An aspartate in the target's C-terminal tail, flanked by a glycine and a lysine, marked the spot where the heavy and light chains of the starting antibody Fv converged. The target was a DUF3489 domain-containing protein from Hyphomonadaceae.

Target sequence: MTDQHTIDAPRDGTKEARLVAALTGKGQTLKHLSNLLAWQPHTVRAAMTRLRKRGYVIDRIAKTEKSAARFKLRGDKA

Starting design: VH: EVQLVESGGGLVQPGGSLRLSCAASGFTLSFYWIHWVRQAPGKGLEWVARIMSYIGYIRYADSVKGRFTISADTSKNTAYLQMNSLRAEDTAVYYCARQIISYRVLSSFLAYWGQGTLVTVSS VL: DIQMTQSPSSLSASVGDRVTITCRASQDISRYGYNFLAWYQQKPGKAPKLLIYWASRLQSGVPSRFSGSGSGTDFTLTISSLQPEDFATYYCQQAYELPLTFGQGTKVEIK

Computed backbone of the complex, before any changes:
């Protein structure tokens, strides 16, 4: 039978699903995530912590001279 | 529940244009990676393009870059493939597909597919 | 680009037979302990249907007679007891990098 204990994606239309969607790209700064989601920065951080506790791997890409630190879901090279 | 329905296929001469639509229901299209994949008659599958409209990310296969444009209209929950400068080798059934969302590591596995729409490019 | 090569190109088998299809990637398609490989079933006139992802995980609603194995570059789809409705063409697909690429397909015919 199917593996019913396989990790589930967030339910469509939830705030968690929107955060997952925002993190699927090359990486987003906290400011850009805050603007995309219309959340305060601390709310974004708390939501990322909840995703990590659920087993999502969110990579932090260190800041550069040209960009603040960015966050993205771990993924393929695609 | 989740459904994708393609439309807009047809017969067109080389150099012509067509716009395909991928109408989504059962989910909010803009929050998911949507892909176009085509299949020439009697042939295998070829990836064409993808879009994640919420974050504005788009990628194309080299074979269509510069000729095809993928887009989405969130108010209509619909993705589009504008195909210009069509060639005989573009003849195919065109599918739109939604990527799976998996828990720990993202990947471009295509869990939901439309029925396809046929594009024939012929003199 | 990553080339995906399936074997065999076609096969004919009887109901109840064990069927094995192989897929080889031109480079290692693993990352973070995950194999970026999917298997699809396609019946004539229909869209592909996802059977297996991450090389070995069964998609919801897919019969348990389907299984996937392998890692790195070499992967196998197995149908443990072929049923009449399994007449189809099967494709592997790598999702390690763009462009996504598919194997050329394996046509399974039932005697």

Every structure was computed, and every outcome came from comparing predicted complexes rather than from measurement. Numbering ran sequentially along each chain. In each round a script mutated the parent sequence, meaning the best design so far.

## Round 1

Heavy-chain I55V shortened a CDR-H2 residue lying against target A22. Heavy-chain L106Y replaced a CDR-H3 leucine that touched target T24 and L73 and paired its backbone with R74 and D76. Introducing both left predicted binding steady, so neither was kept. V55 still reached A22, while Y106 added packing against target R74 and G75 and a hydrogen bond to the G25 backbone, without net benefit.

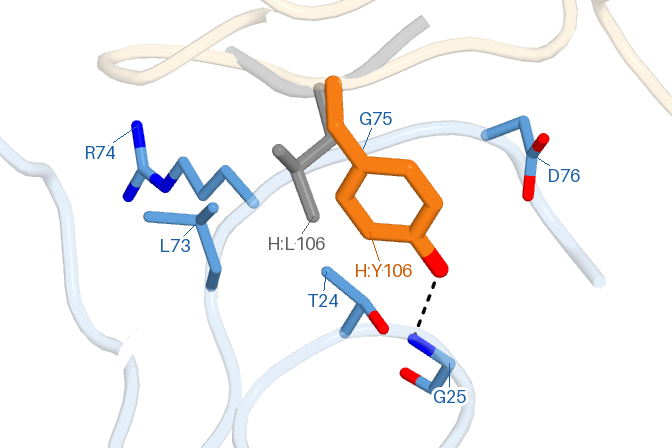
Heavy-chain L106Y near target T24, G25 and L73 to D76, with the old side chain gray, the new one orange and target residues blue. Dashes in these pictures mark polar contacts in a single prediction; the discussion ignores those that don't recur across predictions.

## Round 2

Heavy-chain V105L enlarged a residue touching target R74, and light-chain F36E replaced a ring resting on target G75 and D76. Predicted binding was about equal to that of the parent sequence, which stayed. L105 also reached G75, but E36 left the interface and heavy-chain W33 lost target T24. Gains and losses may have cancelled.

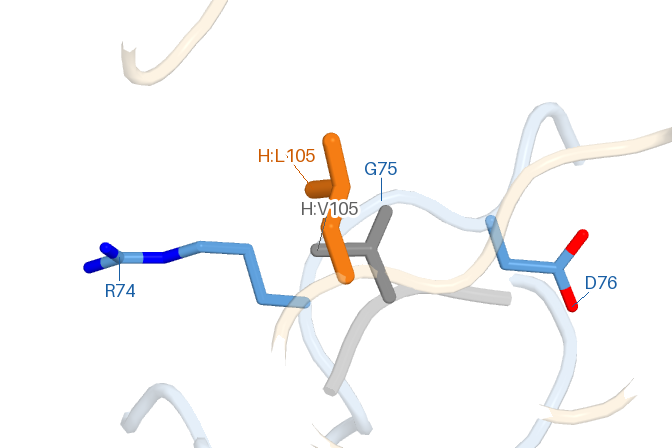
Heavy-chain V105L beside target R74, G75 and D76.

## Round 3

Heavy-chain Y57I removed a ring from target G25 and K26, and heavy-chain S107Y enlarged a serine that grazed target D76. By the model's account, this was a large loss for binding, and the pair was dropped. No reliable pose emerged, though crowding by a tyrosine at 107 was one possible cause.

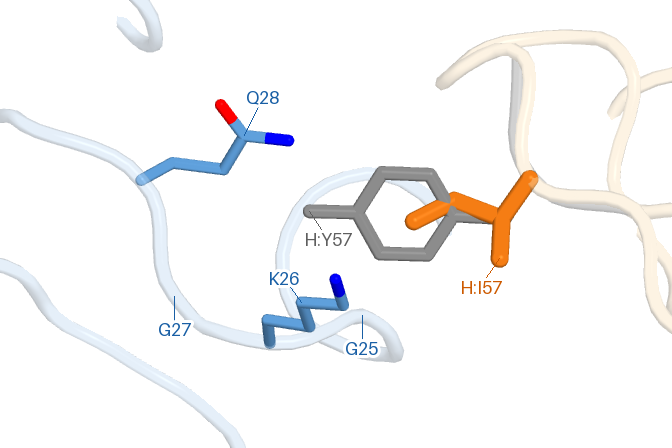
Heavy-chain Y57I, overlaid on the parent's pose, near target G25 to Q28.

## Round 4

Heavy-chain L106Y was tried again on the leucine against target T24 and L73, now with heavy-chain S107A at the edge of target D76. This binder was expected to bind more avidly and became the parent sequence. Y106 made the same contacts as in round 1, and A107 still only brushed D76. Either alanine helped indirectly or I55V had earlier masked a benefit of the tyrosine.

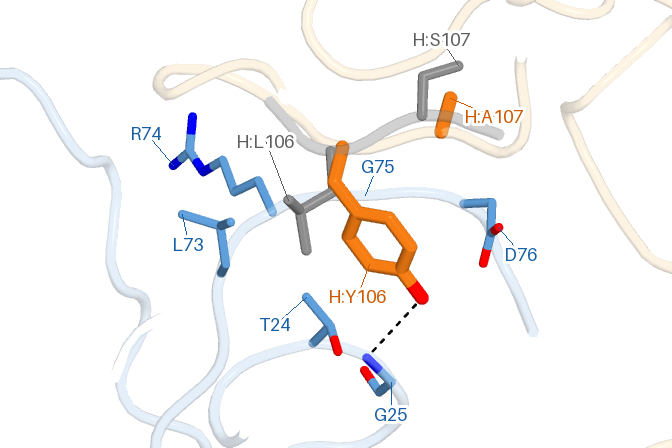
Heavy-chain L106Y and S107A with target T24, G25 and L73 to D76.

## Round 5

Heavy-chain R50S removed a salt bridge to target D76. Heavy-chain Y54N replaced a ring that lay against target R18, A22 and L36 and hydrogen-bonded to the L36 backbone. The prediction was a far worse binder, and both were discarded. The complex could not be placed confidently, plausibly because two CDR-H2 anchors had gone at once.

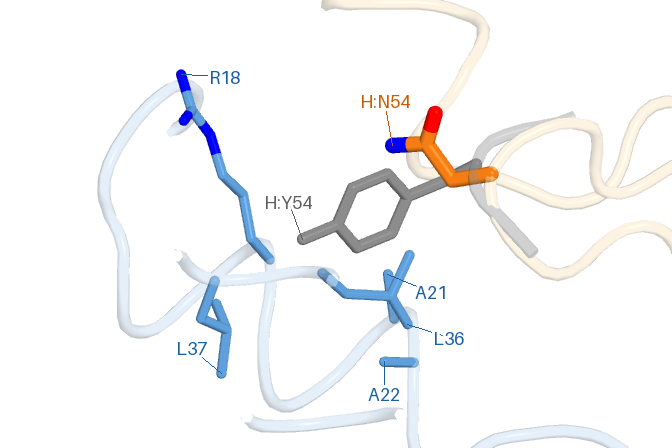
Heavy-chain Y54N, overlaid on the parent's pose, near target R18, A22 and L36.

## Round 6

Heavy-chain S108D changed a serine just within reach of target D76, and light-chain Y32N shrank a residue against target R74. Introducing them gave much looser predicted binding, so the parent sequence stood. N32 still touched R74, but D108 put a negative charge beside D76. Repulsion may explain why light-chain contacts with target K77 and A78 also slipped.

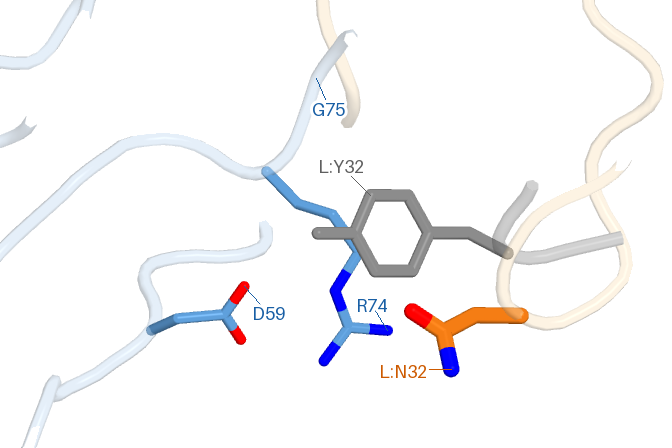
Light-chain Y32N near target D59, R74 and G75.

## Round 7

Heavy-chain F31Y, Y54F and Y57E changed the rings against target R18, the R18/A22/L36 patch and G25/K26, respectively. Light-chain Y96L changed a residue that touched target K77 and bonded to its backbone. Predicted binding was better than that of the parent sequence, and all four were carried forward.

Y31 added target A21, and F54 traded its hydrogen bond for contact with target L37. E57 kept its packing and bonded to the K26 backbone, where an acid may also have suited the nearby lysine charge. L96 retained both K77 contacts, although heavy-chain R50 lost its salt bridge. No single mutation could be credited.

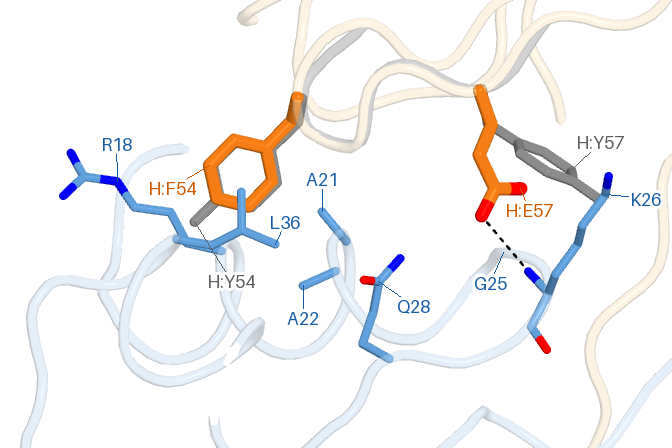
Heavy-chain Y54F and Y57E with target R18, A22, G25, K26 and L36.

## Round 8

Heavy-chain F27L and R59K altered residues on the fringes of target D12 and A78. Heavy-chain Y103P removed a ring spread across the target's N-terminal segment, G55 and Y56. Light-chain R31H replaced an arginine that touched target K77 and bonded to the G75 and D76 backbone. In the model, the set made little difference to binding and was not kept. P103 held only Y56 and H31 only K77, so the contacts did not explain this tolerance.

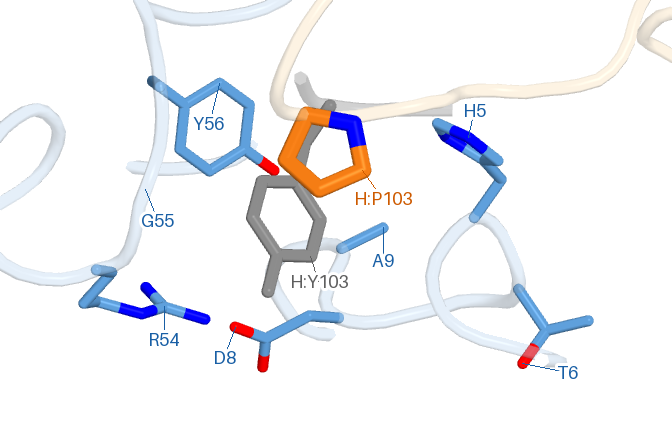
Heavy-chain Y103P near target H5, T6, D8, G55 and Y56.

## Round 9

Heavy-chain E57Y reverted the glutamate on target G25 and K26, and light-chain L96D replaced the leucine on target K77. This binder was expected to bind less avidly than the parent sequence and was set aside. Y57 moved its hydrogen bond to the target A78 backbone, and D96 formed a salt bridge with K77. That exposed charge pair may have been worth less than the lost leucine packing and K26 bond.

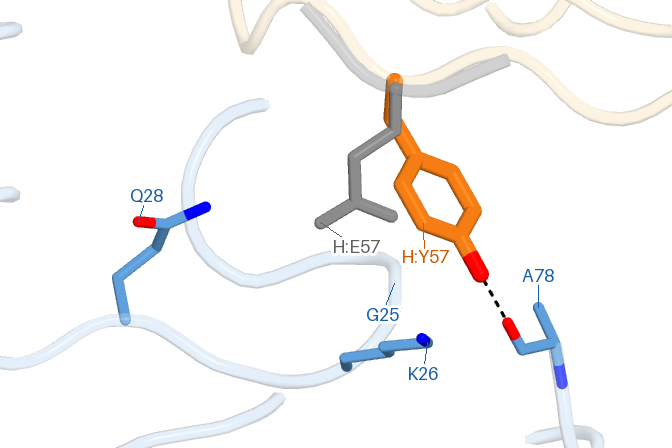
Heavy-chain E57Y near target G25, K26 and A78.

## Round 10

Heavy-chain I55R and I101M changed residues that touched target A22 and skimmed target T6 and A9, respectively. Light-chain Y34N changed one with no stable contact, and light-chain F36Y the ring on target G75 and D76. The modelled result was a far worse binder, which was dropped. It had no dependable pose. A long, charged arginine may have fitted poorly against A22, where valine had been tolerated.

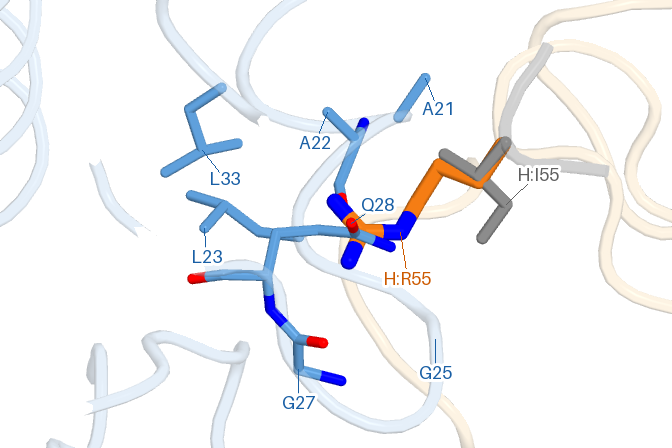
Heavy-chain I55R, overlaid on the parent's pose, near target A21, A22 and G25.

## Round 11

Heavy-chain Y31M, Y32F and W33Y recast CDR-H1, where Y31 met target R18 and A21, Y32 grazed D12, and W33 both touched and hydrogen-bonded to T24. Heavy-chain R104E reversed a charge loosely placed near target Q4, H5, G55, V57 and R74. Introducing all four gave looser predicted binding, and none was kept. M31 held its contacts, but F32 lost D12, Y33 hardly reached T24, and heavy-chain E57 came away from target G25 and K26. Losing the tryptophan's reach was a plausible cause.

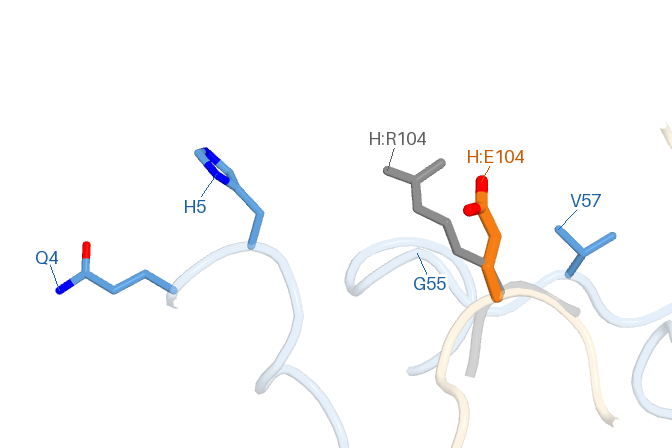
Heavy-chain R104E near target Q4, H5, G55 and V57.

## Round 12

Heavy-chain R104Q neutralized that same loosely placed arginine, and light-chain Y53T changed a framework residue with no lasting target contact. Predicted binding roughly matched that of the parent sequence, which was retained. Q104 still brushed target G55, V57 and R74, suggesting that the positive charge was dispensable.

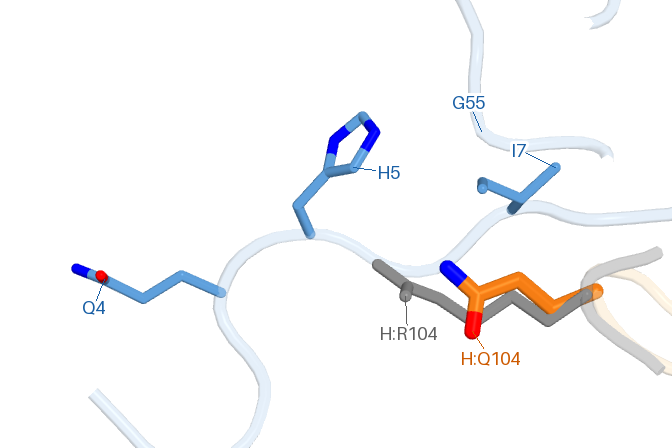
Heavy-chain R104Q near target Q4, H5, I7 and G55.

## Round 13

Heavy-chain M52W and E57H changed the residues on target A21 and G25/K26. Light-chain R57H removed a salt bridge to target D3, and light-chain L96W enlarged the residue on target K77. As modelled, this was a large loss for binding, and the set was rejected. With no trustworthy pose, crowding by the tryptophans could not be distinguished from the loss of polar contacts.

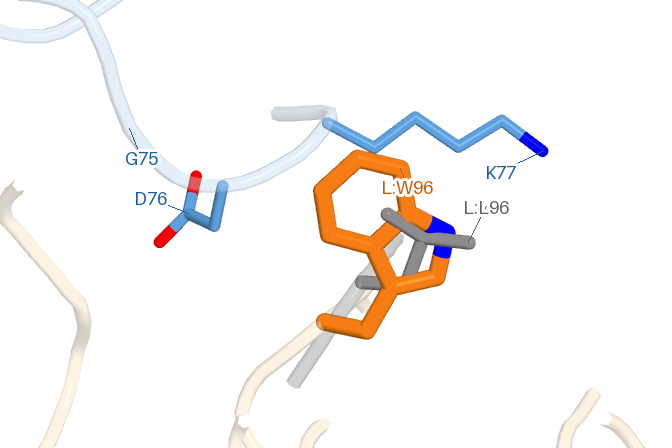
Light-chain L96W near target G75, D76 and K77.

## Round 14

Heavy-chain F54Y restored a hydroxyl to the ring on target R18, A22, L36 and L37. Heavy-chain Y103W enlarged the ring that covered target Q4 to T6, D8, G55 and Y56 and bonded to the H5 backbone. This binder was expected to bind more avidly and became the parent sequence.

Y54 regained its bond to the L36 backbone. W103 settled against target I7, D8, A9 and Y56 and bonded to the D8 backbone, and heavy-chain R50 again paired with target D76. The broad indole may have seated the target's N-terminal segment better, though neither mutation was tested alone.

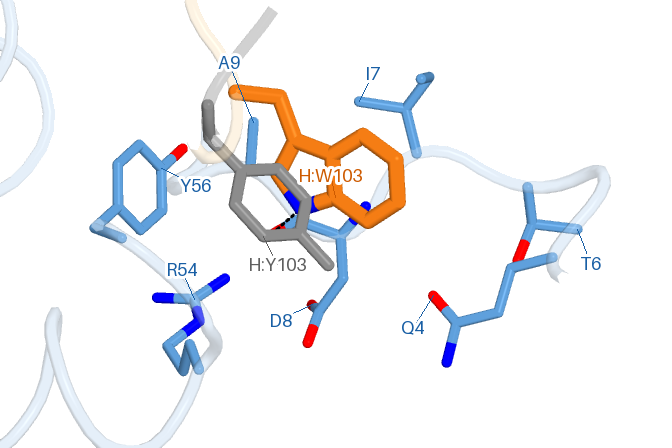
Heavy-chain Y103W with target I7, D8, A9 and Y56.

## Round 15

Heavy-chain R104I replaced an arginine that now touched target G55 and paired its backbone with V57. Light-chain L96V shortened a residue whose backbone bonded to target K77. The prediction was a worse binder, so the parent sequence stayed. V96 kept its bond. I104 gained target Q4 and I7 but lost the V57 pairing, while heavy-chain S102 and W103 lost their hydrogen bonds. Branching near the backbone may have distorted a loop that had accepted glutamine.

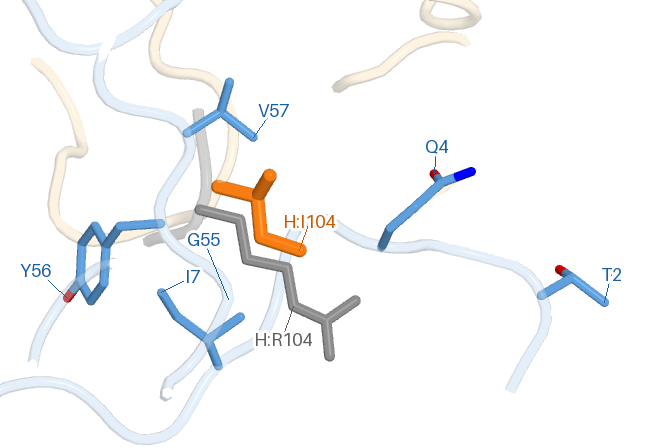
Heavy-chain R104I near target Q4, I7, G55 and V57.

## Round 16

Heavy-chain E57D shortened the acid on target G25 and K26, and heavy-chain S108Y enlarged a serine hydrogen-bonded to target D76. Introducing them gave much looser predicted binding, and both were dropped. D57 scarcely reached K26, probably for want of a methylene. Y108 bonded to and rested on D76, but its bulk may have cost heavy-chain R50 its salt bridge.

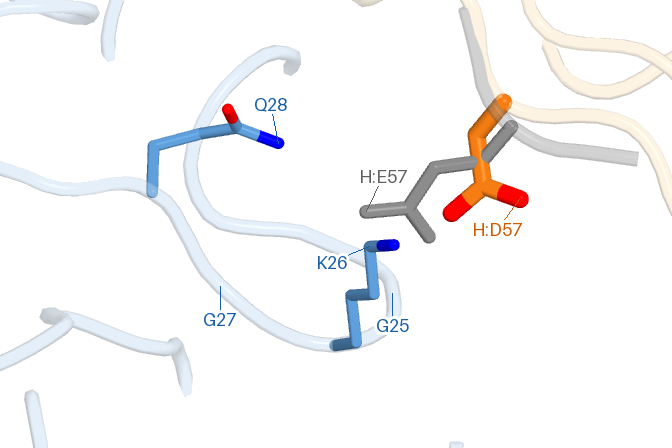
Heavy-chain E57D near target G25 to Q28.

## The design and the site

The best design came from round 14 and carried heavy-chain F31Y, Y57E, Y103W, L106Y and S107A with light-chain Y96L. It had a confidently modelled interface and was predicted to bind far better than the start.

Final design: VH: EVQLVESGGGLVQPGGSLRLSCAASGFTLSYYWIHWVRQAPGKGLEWVARIMSYIGEIRYADSVKGRFTISADTSKNTAYLQMNSLRAEDTAVYYCARQIISWRVYASFLAYWGQGTLVTVSS VL: DIQMTQSPSSLSASVGDRVTITCRASQDISRYGYNFLAWYQQKPGKAPKLLIYWASRLQSGVPSRFSGSGSGTDFTLTISSLQPEDFATYYCQQALELPLTFGQGTKVEIK

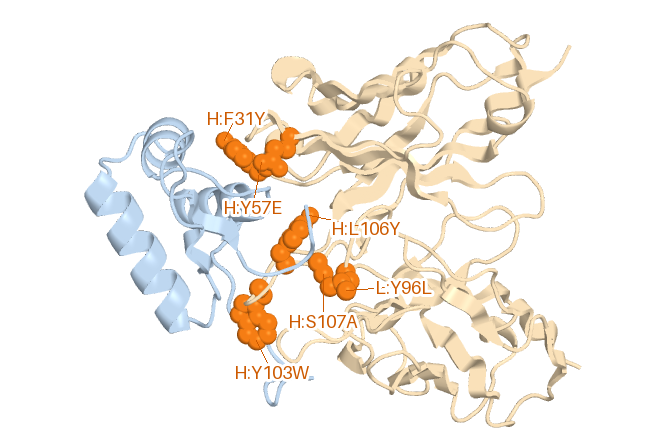
The whole final complex, with the target pale blue, the binder pale orange and side chains that differ from the start as orange spheres.

Along the target's tail, the predictions favored backbone pairing from heavy-chain Y106 to R74 and D76, and from light-chain L96 to K77. Target D76 was best met by heavy-chain R50 and S108, with a small residue at 107.

Elsewhere they favored heavy-chain aromatics able to hydrogen-bond: Y31 on target R18, W33 on T24, Y54 on the A22/L36 patch, and W103 between the N-terminal segment and Y56. Heavy-chain 52 and 55 suited moderate nonpolar side chains against target A21 and A22, and heavy-chain 57 suited a glutamate long enough to reach target K26.

They argued against an acid at heavy-chain 108, bulk at 107 or 108, branching at 104, and shrinking the side chains at 33, 50, 54 or 57. Each of those changes came alongside other mutations, so these cautions remained inferences.